# Sequence changes in a helical minibinder against a DUF538 domain-containing protein

The target was a DUF538 domain-containing protein from rosids, and the binder was a 64-residue minibinder.

Target sequence: MSSQQLIATHRDGAEIHHGEDVCKQKSHQLLEKMHLPCGLLPLDDVVEFGYNATSGFVWLKQKKRKEHRFHAVGRTVSYDTEVMGFVEEHRMRRLSGVKSKEILIWVSISDIYVDPSTDPDKITFANGTGISRSFPITAFQLEEGEDGNGTNGKK
Starting binder, the first running best: SQLEEDREIYATARDLLGQSIRRIAKYEREGDPANAGKLRWLRNFRRYLRRAIRETARRIAAAQ

A model of the two together, with the target as the first chain:
Amino acid sequence: MSSQQLIATHRDGAEIHHGEDVCKQKSHQLLEKMHLPCGLLPLDDVVEFGYNATSGFVWLKQKKRKEHRFHAVGRTVSYDTEVMGFVEEHRMRRLSGVKSKEILIWVSISDIYVDPSTDPDKITFANGTGISRSFPITAFQLEEGEDGNGTNGKK
Amino acid sequence: SQLEEDREIYATARDLLGQSIRRIAKYEREGDPANAGKLRWLRNFRRYLRRAIRETARRIAAAQ
């Protein structure tokens, strides 16, 4: 099922917002509600945010692809113009539009999750083949001083 | 430093290599043709990781 078909399937009954400030605010509120660090989706120029609370499906549209460096862990993650997936408590699954740079190659991420019963201080990024990396959850909080463009993070 | 960065690359590549080997073995045992693309990706990734480990190990040894 294409990304356009998936969005169309979940659009009915969804909360949909436009405009960068509102979309960013709503995405942070959703991540906070699900006990995920708010710095996970540092998108710029977000033009649409959608969330279907019945299915858990979320999507964000930005004007152009972005690469973001998470300085605390020295990792670069890319975000496509359309980012979508299913969000639940402590987990995003079936992600599309998110890749992590492993050494020198891009690896598509399908799941991001925290397991609070076994390791509450770690967040795990996994791809579709089962390869995963874990990092301190604090590395993905909104970063101090990174908000030079006024898009994410705050001091 | 470059040495600290190389040590982290080496450790990461070793961990990912181990994961890749276990996943390849799993998919080969299952024999599900739907996983052929995953298996090809993992084999290429494994080859890449082995090269990265060799190169990084040489740099670390030379710096010590």

All structures and outcomes described here were computed, not measured: each effect was judged from the predicted structure at the binding interface.

## 1. Glutamine 19 to glutamate, serine 20 to tyrosine, tyrosine 27 to isoleucine

These three mutations, all in the binder's helix 1, yielded a mutant predicted to grip the target far less firmly than the running best, which was retained. Previously, the side chain of binder Gln19 hydrogen-bonded to the backbone of target Ser132, that of Tyr27 bonded to the backbone of target Thr129, and Ser20 made slight contact with target Ile131. The mutant could not be placed on the target with confidence, so its new contacts are unknown. One likely factor is that isoleucine, being nonpolar, cannot replace the hydrogen bond of Tyr27.

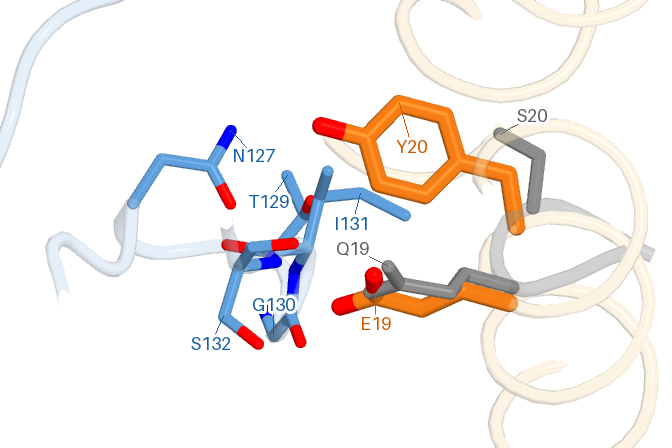
Glutamine 19 to glutamate and serine 20 to tyrosine, laid onto the earlier design's pose, with old side chains in gray, new ones in orange and target residues, including Ile131 and Ser132, in blue. These views use one predicted model apiece and draw its polar contacts as dashes; the discussion ignores those that don't recur across predictions.

## 2. Glutamine 19 to tyrosine, lysine 38 to arginine, alanine 52 to methionine

The mutant carrying these three mutations was evaluated and predicted to bind far more weakly than the running best, which stayed in place. In the running best, Gln19 held the backbone of target Ser132, Lys38 in helix 2 packed against target Thr129, and Ala52 lightly touched target Ile103. No reliable placement emerged for the mutant. Tyrosine is much bulkier than glutamine and may have fitted poorly at position 19, but the three mutations were not separated.

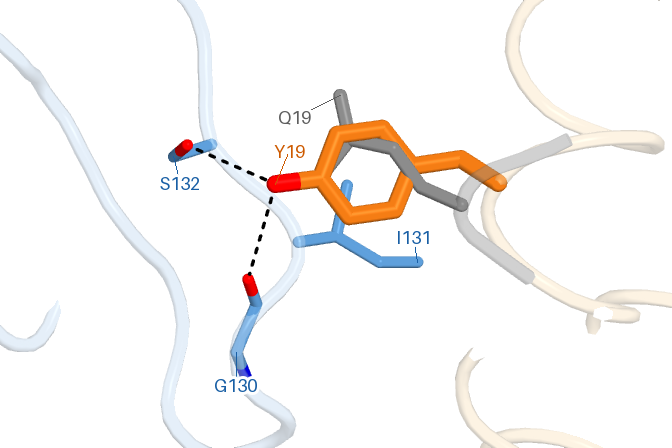
Glutamine 19 to tyrosine, near target residues Gly130, Ile131 and Ser132.

## 3. Threonine 12 to histidine, arginine 23 to alanine, tyrosine 27 to leucine

Applied together to helix 1, these mutations were predicted to be detrimental to binding the target, and they were not carried forward. His12 kept the packing of Thr12 on target Arg133 and added a hydrogen bond to it. Ala23, however, lost the packing of Arg23 on target Gly130 and only grazed Thr129, while Leu27 had no steady contact where Tyr27 had bonded to the Thr129 backbone. The likely cost lay in these losses, since leucine's side chain cannot form a hydrogen bond.

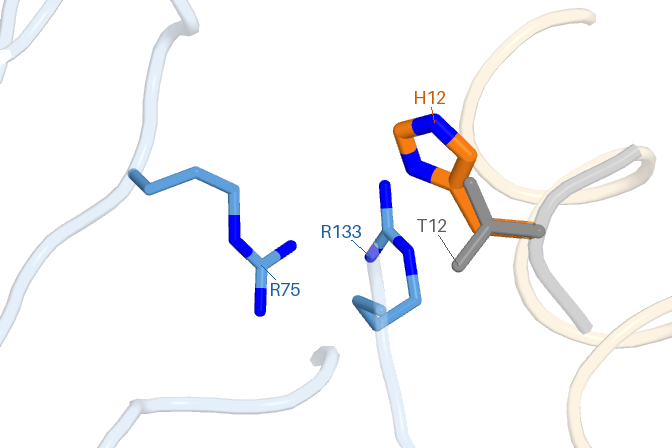
Threonine 12 to histidine, near target residues Arg75 and Arg133.

## 4. Threonine 12 to glutamate, lysine 38 to leucine, leucine 42 to threonine

Under these mutations, predicted affinity for the target went down by a large margin, and the running best was unchanged. Glu12 formed salt bridges with target Arg75 and Arg133, and Leu38 still packed against target Thr129. Thr42, by contrast, made only slight contact with target Thr129 and Ile131, both of which Leu42 had packed against. Elsewhere, Arg23 gained a hydrogen bond to the Thr129 backbone, Phe45 packed on Ile131, and the bond from Tyr48 moved from the backbone of Leu104 to that of Ile103. The smaller, more polar threonine probably gave up hydrophobic contact that the new salt bridges did not repay.

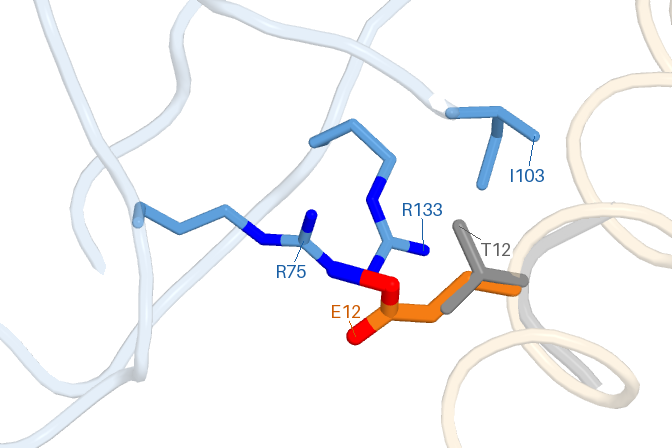
Threonine 12 to glutamate, near target residues Arg75, Ile103 and Arg133.

## 5. Tyrosine 48 to arginine, leucine 49 to phenylalanine

The short version for this helix 2 pair: likely no appreciable change in binding, so the running best was kept. Tyr48 had packed on target Ile103 and Ile105 and bonded to the backbone of Leu104; Arg48 kept only the packing on Ile105. Phe49 packed on target Glu102, Ile103 and Ile105, where Leu49 had merely brushed Ile103. The larger aromatic side chain may have offset what was lost at position 48.

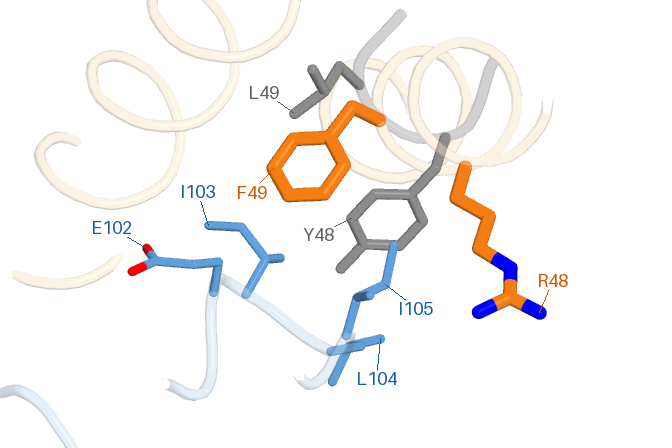
Tyrosine 48 to arginine and leucine 49 to phenylalanine, near target residues Glu102, Ile103, Leu104 and Ile105.

## 6. Tryptophan 41 to aspartate, phenylalanine 45 to methionine, tyrosine 48 to histidine

This triple mutant was predicted to grip the target less firmly than the running best, and it was set aside. Trp41 had packed on target Val107 and Thr129; Asp41 only grazed Thr129. Met45 kept the contact of Phe45 with Ile105 and added Val107. His48 still packed on Ile103 and Ile105, with its hydrogen bond now to the Ile103 backbone instead of that of Leu104. A small, charged aspartate was probably a poor substitute for tryptophan beside a hydrophobic valine.

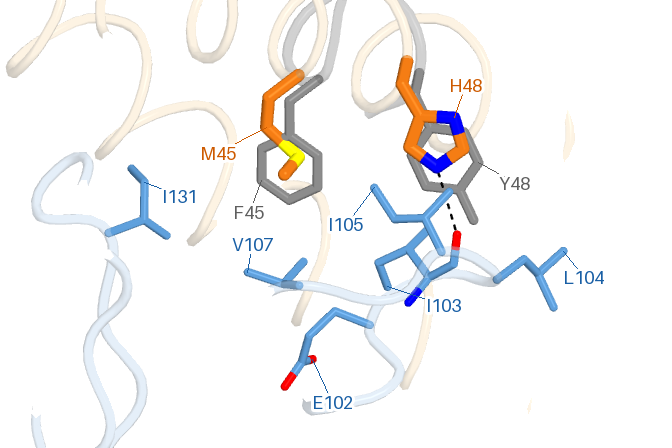
Tyrosine 48 to histidine and phenylalanine 45 to methionine, near target residues Ile103, Ile105, Val107 and Ile131.

## 7. Glutamine 19 to valine, arginine 23 to serine, tyrosine 27 to histidine

Evaluated together, these mutations gave a binder predicted to bind far more weakly than the running best, which remained the reference. They replaced the two side chains that bonded to the backbones of target Ser132 and Thr129, along with Arg23, which packed on Gly130. The mutant had no trustworthy placement. Valine cannot form the side-chain hydrogen bond that glutamine made, which may have contributed.

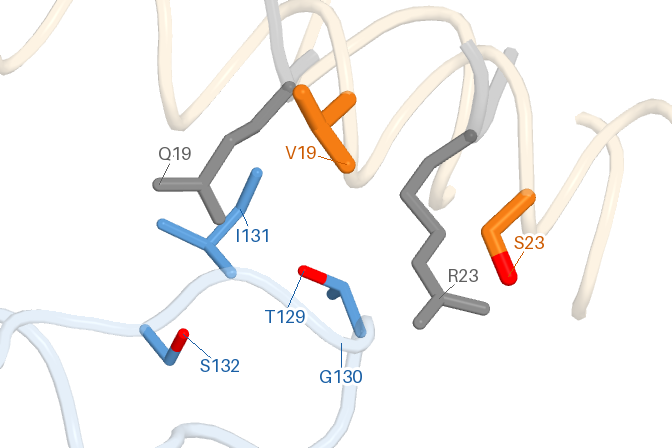
Glutamine 19 to valine and arginine 23 to serine, laid onto the earlier design's pose, near target residues Thr129, Gly130, Ile131 and Ser132.

## 8. Glutamate 8 to aspartate, alanine 13 to glycine, lysine 38 to valine

Applied to the running best, this set was predicted to be roughly neutral for binding the target, and it was not adopted. Asp8 formed a salt bridge with target Arg75, which Glu8 had not done. Gly13 touched Ile103 as lightly as Ala13 had, and Val38 packed on Thr129 as Lys38 had. Arg23 exchanged its packing on Gly130 for a hydrogen bond to the Thr129 backbone, Tyr27 lost its bond there, and the bond from Tyr48 moved from Leu104 to Ile103. These gains and losses may simply have balanced.

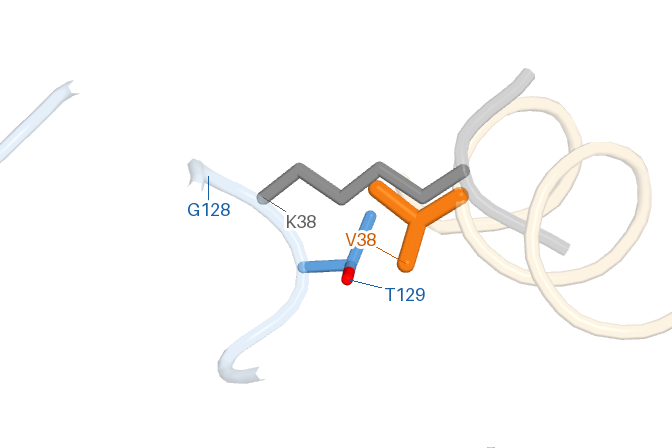
Lysine 38 to valine, near target residues Gly128 and Thr129.

## 9. Threonine 12 to isoleucine, leucine 16 to phenylalanine

Under these two helix 1 mutations, predicted affinity for the target went up, and the mutant became the new running best. Thr12 and Leu16 had both packed on target Arg133. Ile12 kept that contact and added Ile103, while Phe16 kept it and added Glu102 and Ile131. The hydrogen bond from Tyr48 also moved from the Leu104 backbone to that of Ile103. Larger hydrophobic side chains probably covered more of the target here, though the pair was not separated.

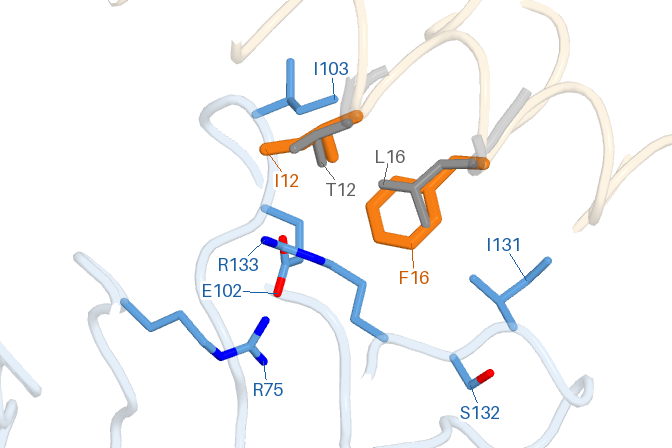
Leucine 16 to phenylalanine and threonine 12 to isoleucine, near target residues Glu102, Ile103, Ile131 and Arg133.

## 10. Alanine 13 to serine, glutamine 19 to lysine

The short version for this pair: likely much worse binding, with the running best retained. Ser13 touched target Ile103 as lightly as Ala13 had. Lys19 kept both contacts of Gln19, the packing on Ile131 and the hydrogen bond to the Ser132 backbone. Arg23 and Trp41 gained packing on Ile131 while Leu42 lost it, and Arg23 also bonded to the Gly130 backbone. The contacts do not explain so large a predicted drop.

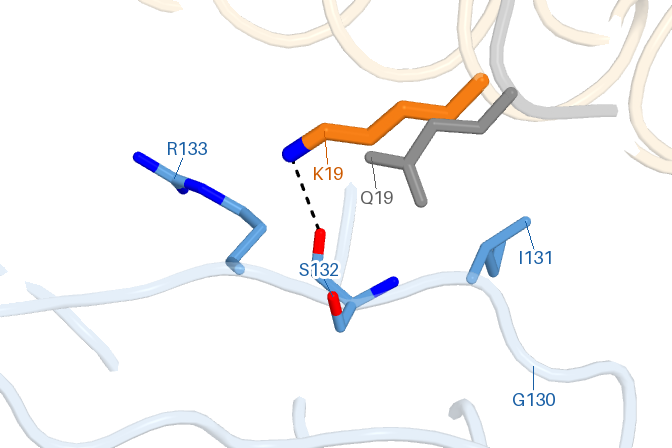
Glutamine 19 to lysine, near target residues Gly130, Ile131, Ser132 and Arg133.

## 11. Isoleucine 12 to phenylalanine, arginine 23 to asparagine, leucine 49 to phenylalanine

This mutant was predicted to grip the target about as firmly as the running best, which was not replaced. Phe12 kept the packing of Ile12 on target Ile103 and Arg133 and added Arg75. Asn23 gave up packing on Gly130 for hydrogen bonds to the backbones of Thr129 and Gly130, and Phe49 packed on Ile103 and Ile105. Ile9, Trp41 and Phe45 gained packing on Ile103, Asn127 and Ile131 respectively. Against this, Tyr27 and Tyr48 lost their hydrogen bonds to the backbones of Thr129 and Ile103, which may have cancelled the gains.

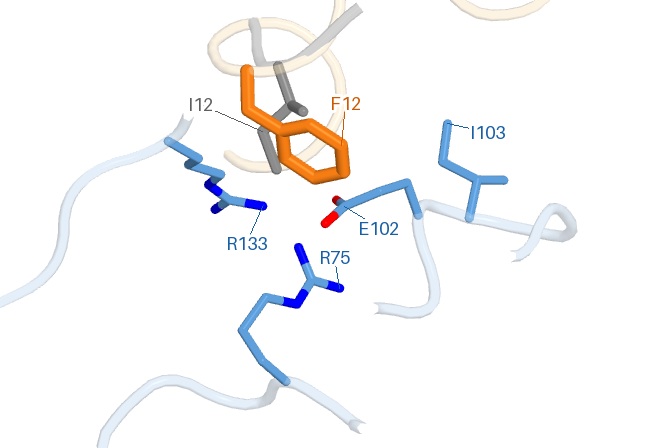
Isoleucine 12 to phenylalanine, near target residues Arg75, Glu102, Ile103 and Arg133.

## 12. Phenylalanine 16 to glycine, lysine 38 to histidine

The mutant with these two mutations was evaluated and predicted to bind more weakly than the running best, which stood. Phe16 had packed on target Glu102, Ile131 and Arg133; Gly16 only grazed the last two. His38 kept the packing on Thr129. Ile9 gained packing on Ile103, the backbone of Ile12 bonded to Arg133, and Asp15 formed a salt bridge with Arg133, but Ile12 lost its packing on Ile103 and Tyr48 its bond to that residue's backbone. Glycine, with no side chain beyond a hydrogen, probably left the site of Phe16 largely uncovered.

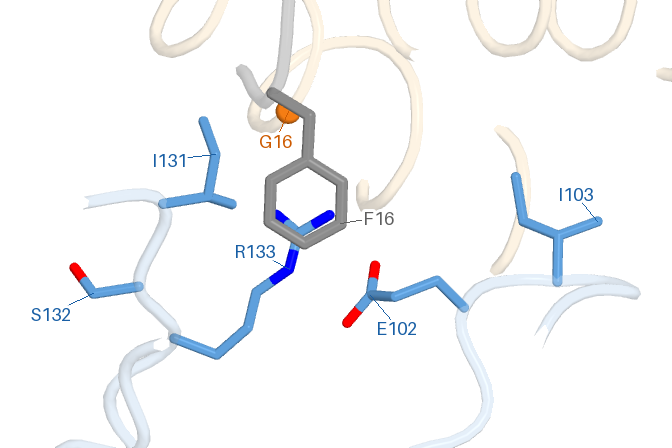
Phenylalanine 16 to glycine, near target residues Glu102, Ile131 and Arg133.

## 13. Isoleucine 9 to valine, isoleucine 12 to valine, tryptophan 41 to tyrosine

Applied to the running best, these mutations were predicted to be detrimental to binding the target, and none was kept. Val9 touched Ile103 as lightly as Ile9 had, and Val12 still packed on target Ile103 and Arg133. Tyr41 kept Thr129 but lost Val107. Phe45 gained packing on Ile103, while Tyr27 lost its hydrogen bond to the Thr129 backbone. Tyrosine's smaller ring system may have covered less of the target than tryptophan's.

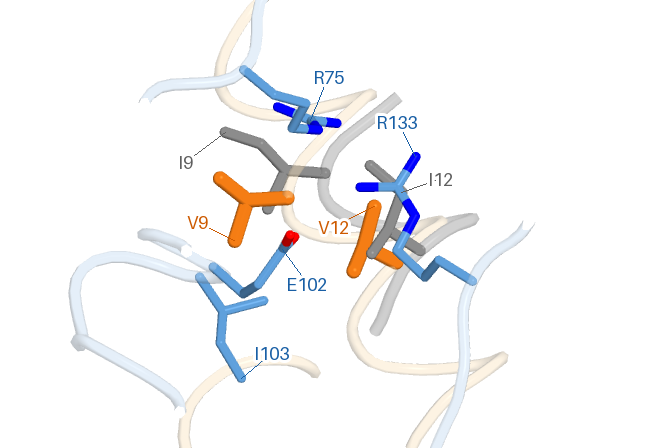
Isoleucine 12 to valine and isoleucine 9 to valine, near target residues Arg75, Ile103 and Arg133.

## 14. Alanine 13 to valine, arginine 23 to histidine, phenylalanine 45 to valine

Under this set, predicted affinity for the target went down sharply, and the running best was untouched. Val13 packed on target Ile103, which Ala13 had only brushed. His23 kept the packing of Arg23 on Gly130 and added a hydrogen bond to its backbone. Val45, however, had no steady contact, whereas Phe45 had packed on Ile105. Valine was probably too small to replace phenylalanine there.

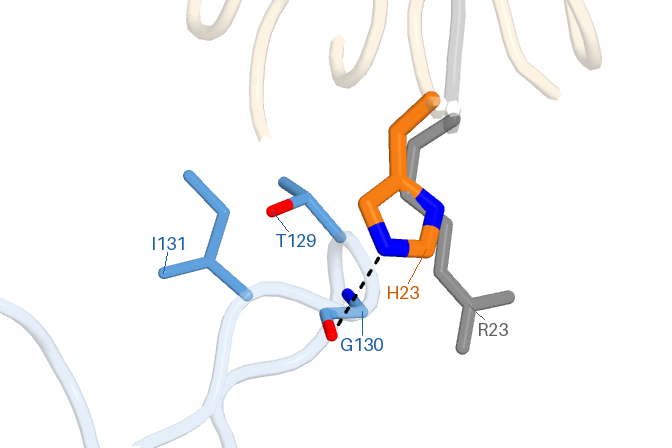
Arginine 23 to histidine, near target residues Thr129, Gly130 and Ile131.

## 15. Glutamine 19 to isoleucine, serine 20 to aspartate

The short version for this pair: likely far worse binding, and the running best was retained. Gln19 had packed on target Ile131 and bonded to the Ser132 backbone, and Ser20 had lightly touched Ile131. The mutant's position on the target could not be predicted with confidence. Isoleucine could not have supplied the side-chain hydrogen bond of Gln19, a plausible part of the loss.

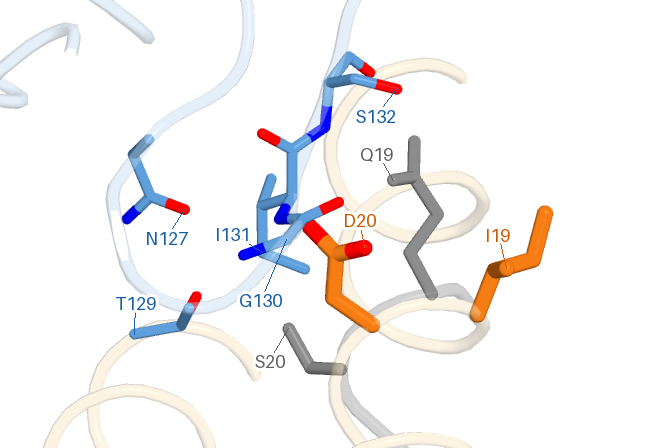
Glutamine 19 to isoleucine and serine 20 to aspartate, laid onto the earlier design's pose, near target residues Ile131 and Ser132.

## 16. Isoleucine 9 to valine, lysine 38 to threonine, tyrosine 48 to methionine

This mutant was predicted to grip the target less firmly than the running best, and it was dropped. Val9 packed on target Ile103, Thr38 still packed on Thr129, and Phe45 gained packing on Ile131. Met48 kept the packing of Tyr48 on Ile103 and Ile105 but lost the hydrogen bond to the Ile103 backbone, and Tyr27 lost its bond to that of Thr129. The loss of polar contacts may have outweighed the added packing.

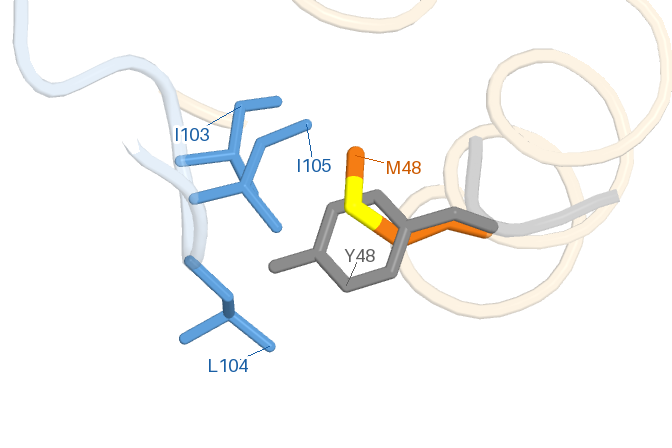
Tyrosine 48 to methionine, near target residues Ile103, Leu104 and Ile105.

## 17. Leucine 17 to phenylalanine, arginine 23 to leucine, tyrosine 48 to histidine

The mutant carrying these three mutations was evaluated and predicted to bind more strongly than the running best, and it took that place. Phe17, like Leu17, had no steady contact with the target. Leu23 kept the packing of Arg23 on Gly130 and added Ile131. His48 kept every contact of Tyr48: packing on Ile103 and Ile105, and the hydrogen bond to the Ile103 backbone. Phe45 also gained packing on Ile131. A hydrophobic leucine plausibly suited Ile131 better than a charged arginine, but the three mutations were not separated.

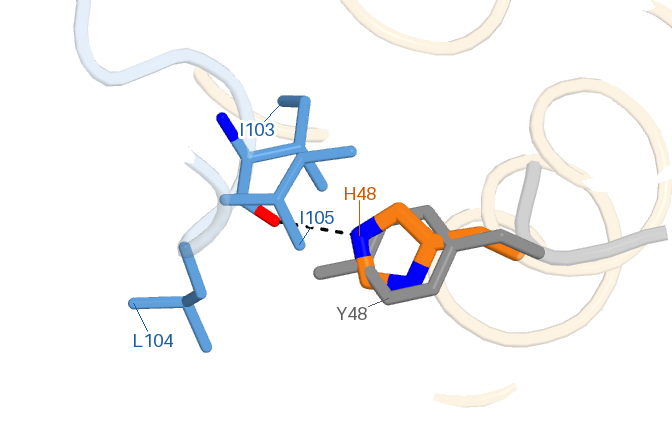
Tyrosine 48 to histidine, near target residues Ile103, Leu104 and Ile105.

## The final design

This last mutant was the best overall, and was predicted to bind far better than the starting design.

Final binder: SQLEEDREIYAIARDFFGQSIRLIAKYEREGDPANAGKLRWLRNFRRHLRRAIRETARRIAAAQ

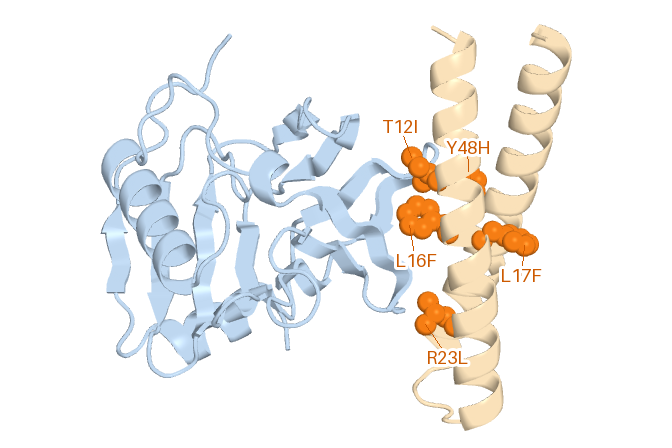
The whole final complex, with the target in pale blue, the binder in pale orange and the side chains that differ from the start as orange spheres.

## What this target wants from a binder

The predictions favored a hydrophobic face on the binder's two helices, supported by a few side-chain hydrogen bonds to the target's backbone. In helix 1, they favored Ile12 and Phe16 over target Ile103, Ile131 and Arg133. Phenylalanine at position 12 appeared in a mutant that held even, whereas glutamate there accompanied a large loss despite its salt bridges. Leu23 suited Gly130 and Ile131, although it arrived with other mutations.

Gln19 was best left alone. Glutamate, tyrosine, valine, lysine and isoleucine all accompanied large predicted losses, though never as single mutations, and lysine failed even with its contacts intact. Tyr27 was also best kept: no mutant that replaced it matched the running best, although two held even when its hydrogen bond was lost.

In helix 2, the predictions favored the broad aromatic Trp41 against Val107 and Thr129, Leu42 against Thr129 and Ile131, and Phe45 against Ile105 and Ile131. Smaller or charged replacements at these positions are to be avoided, with the caution that each was tested alongside other mutations. Position 48 favored a side chain that both packs on Ile103 and Ile105 and bonds to the nearby backbone, as tyrosine and histidine did. Position 38 looked more permissive, since leucine, valine, histidine and threonine all kept the packing on Thr129.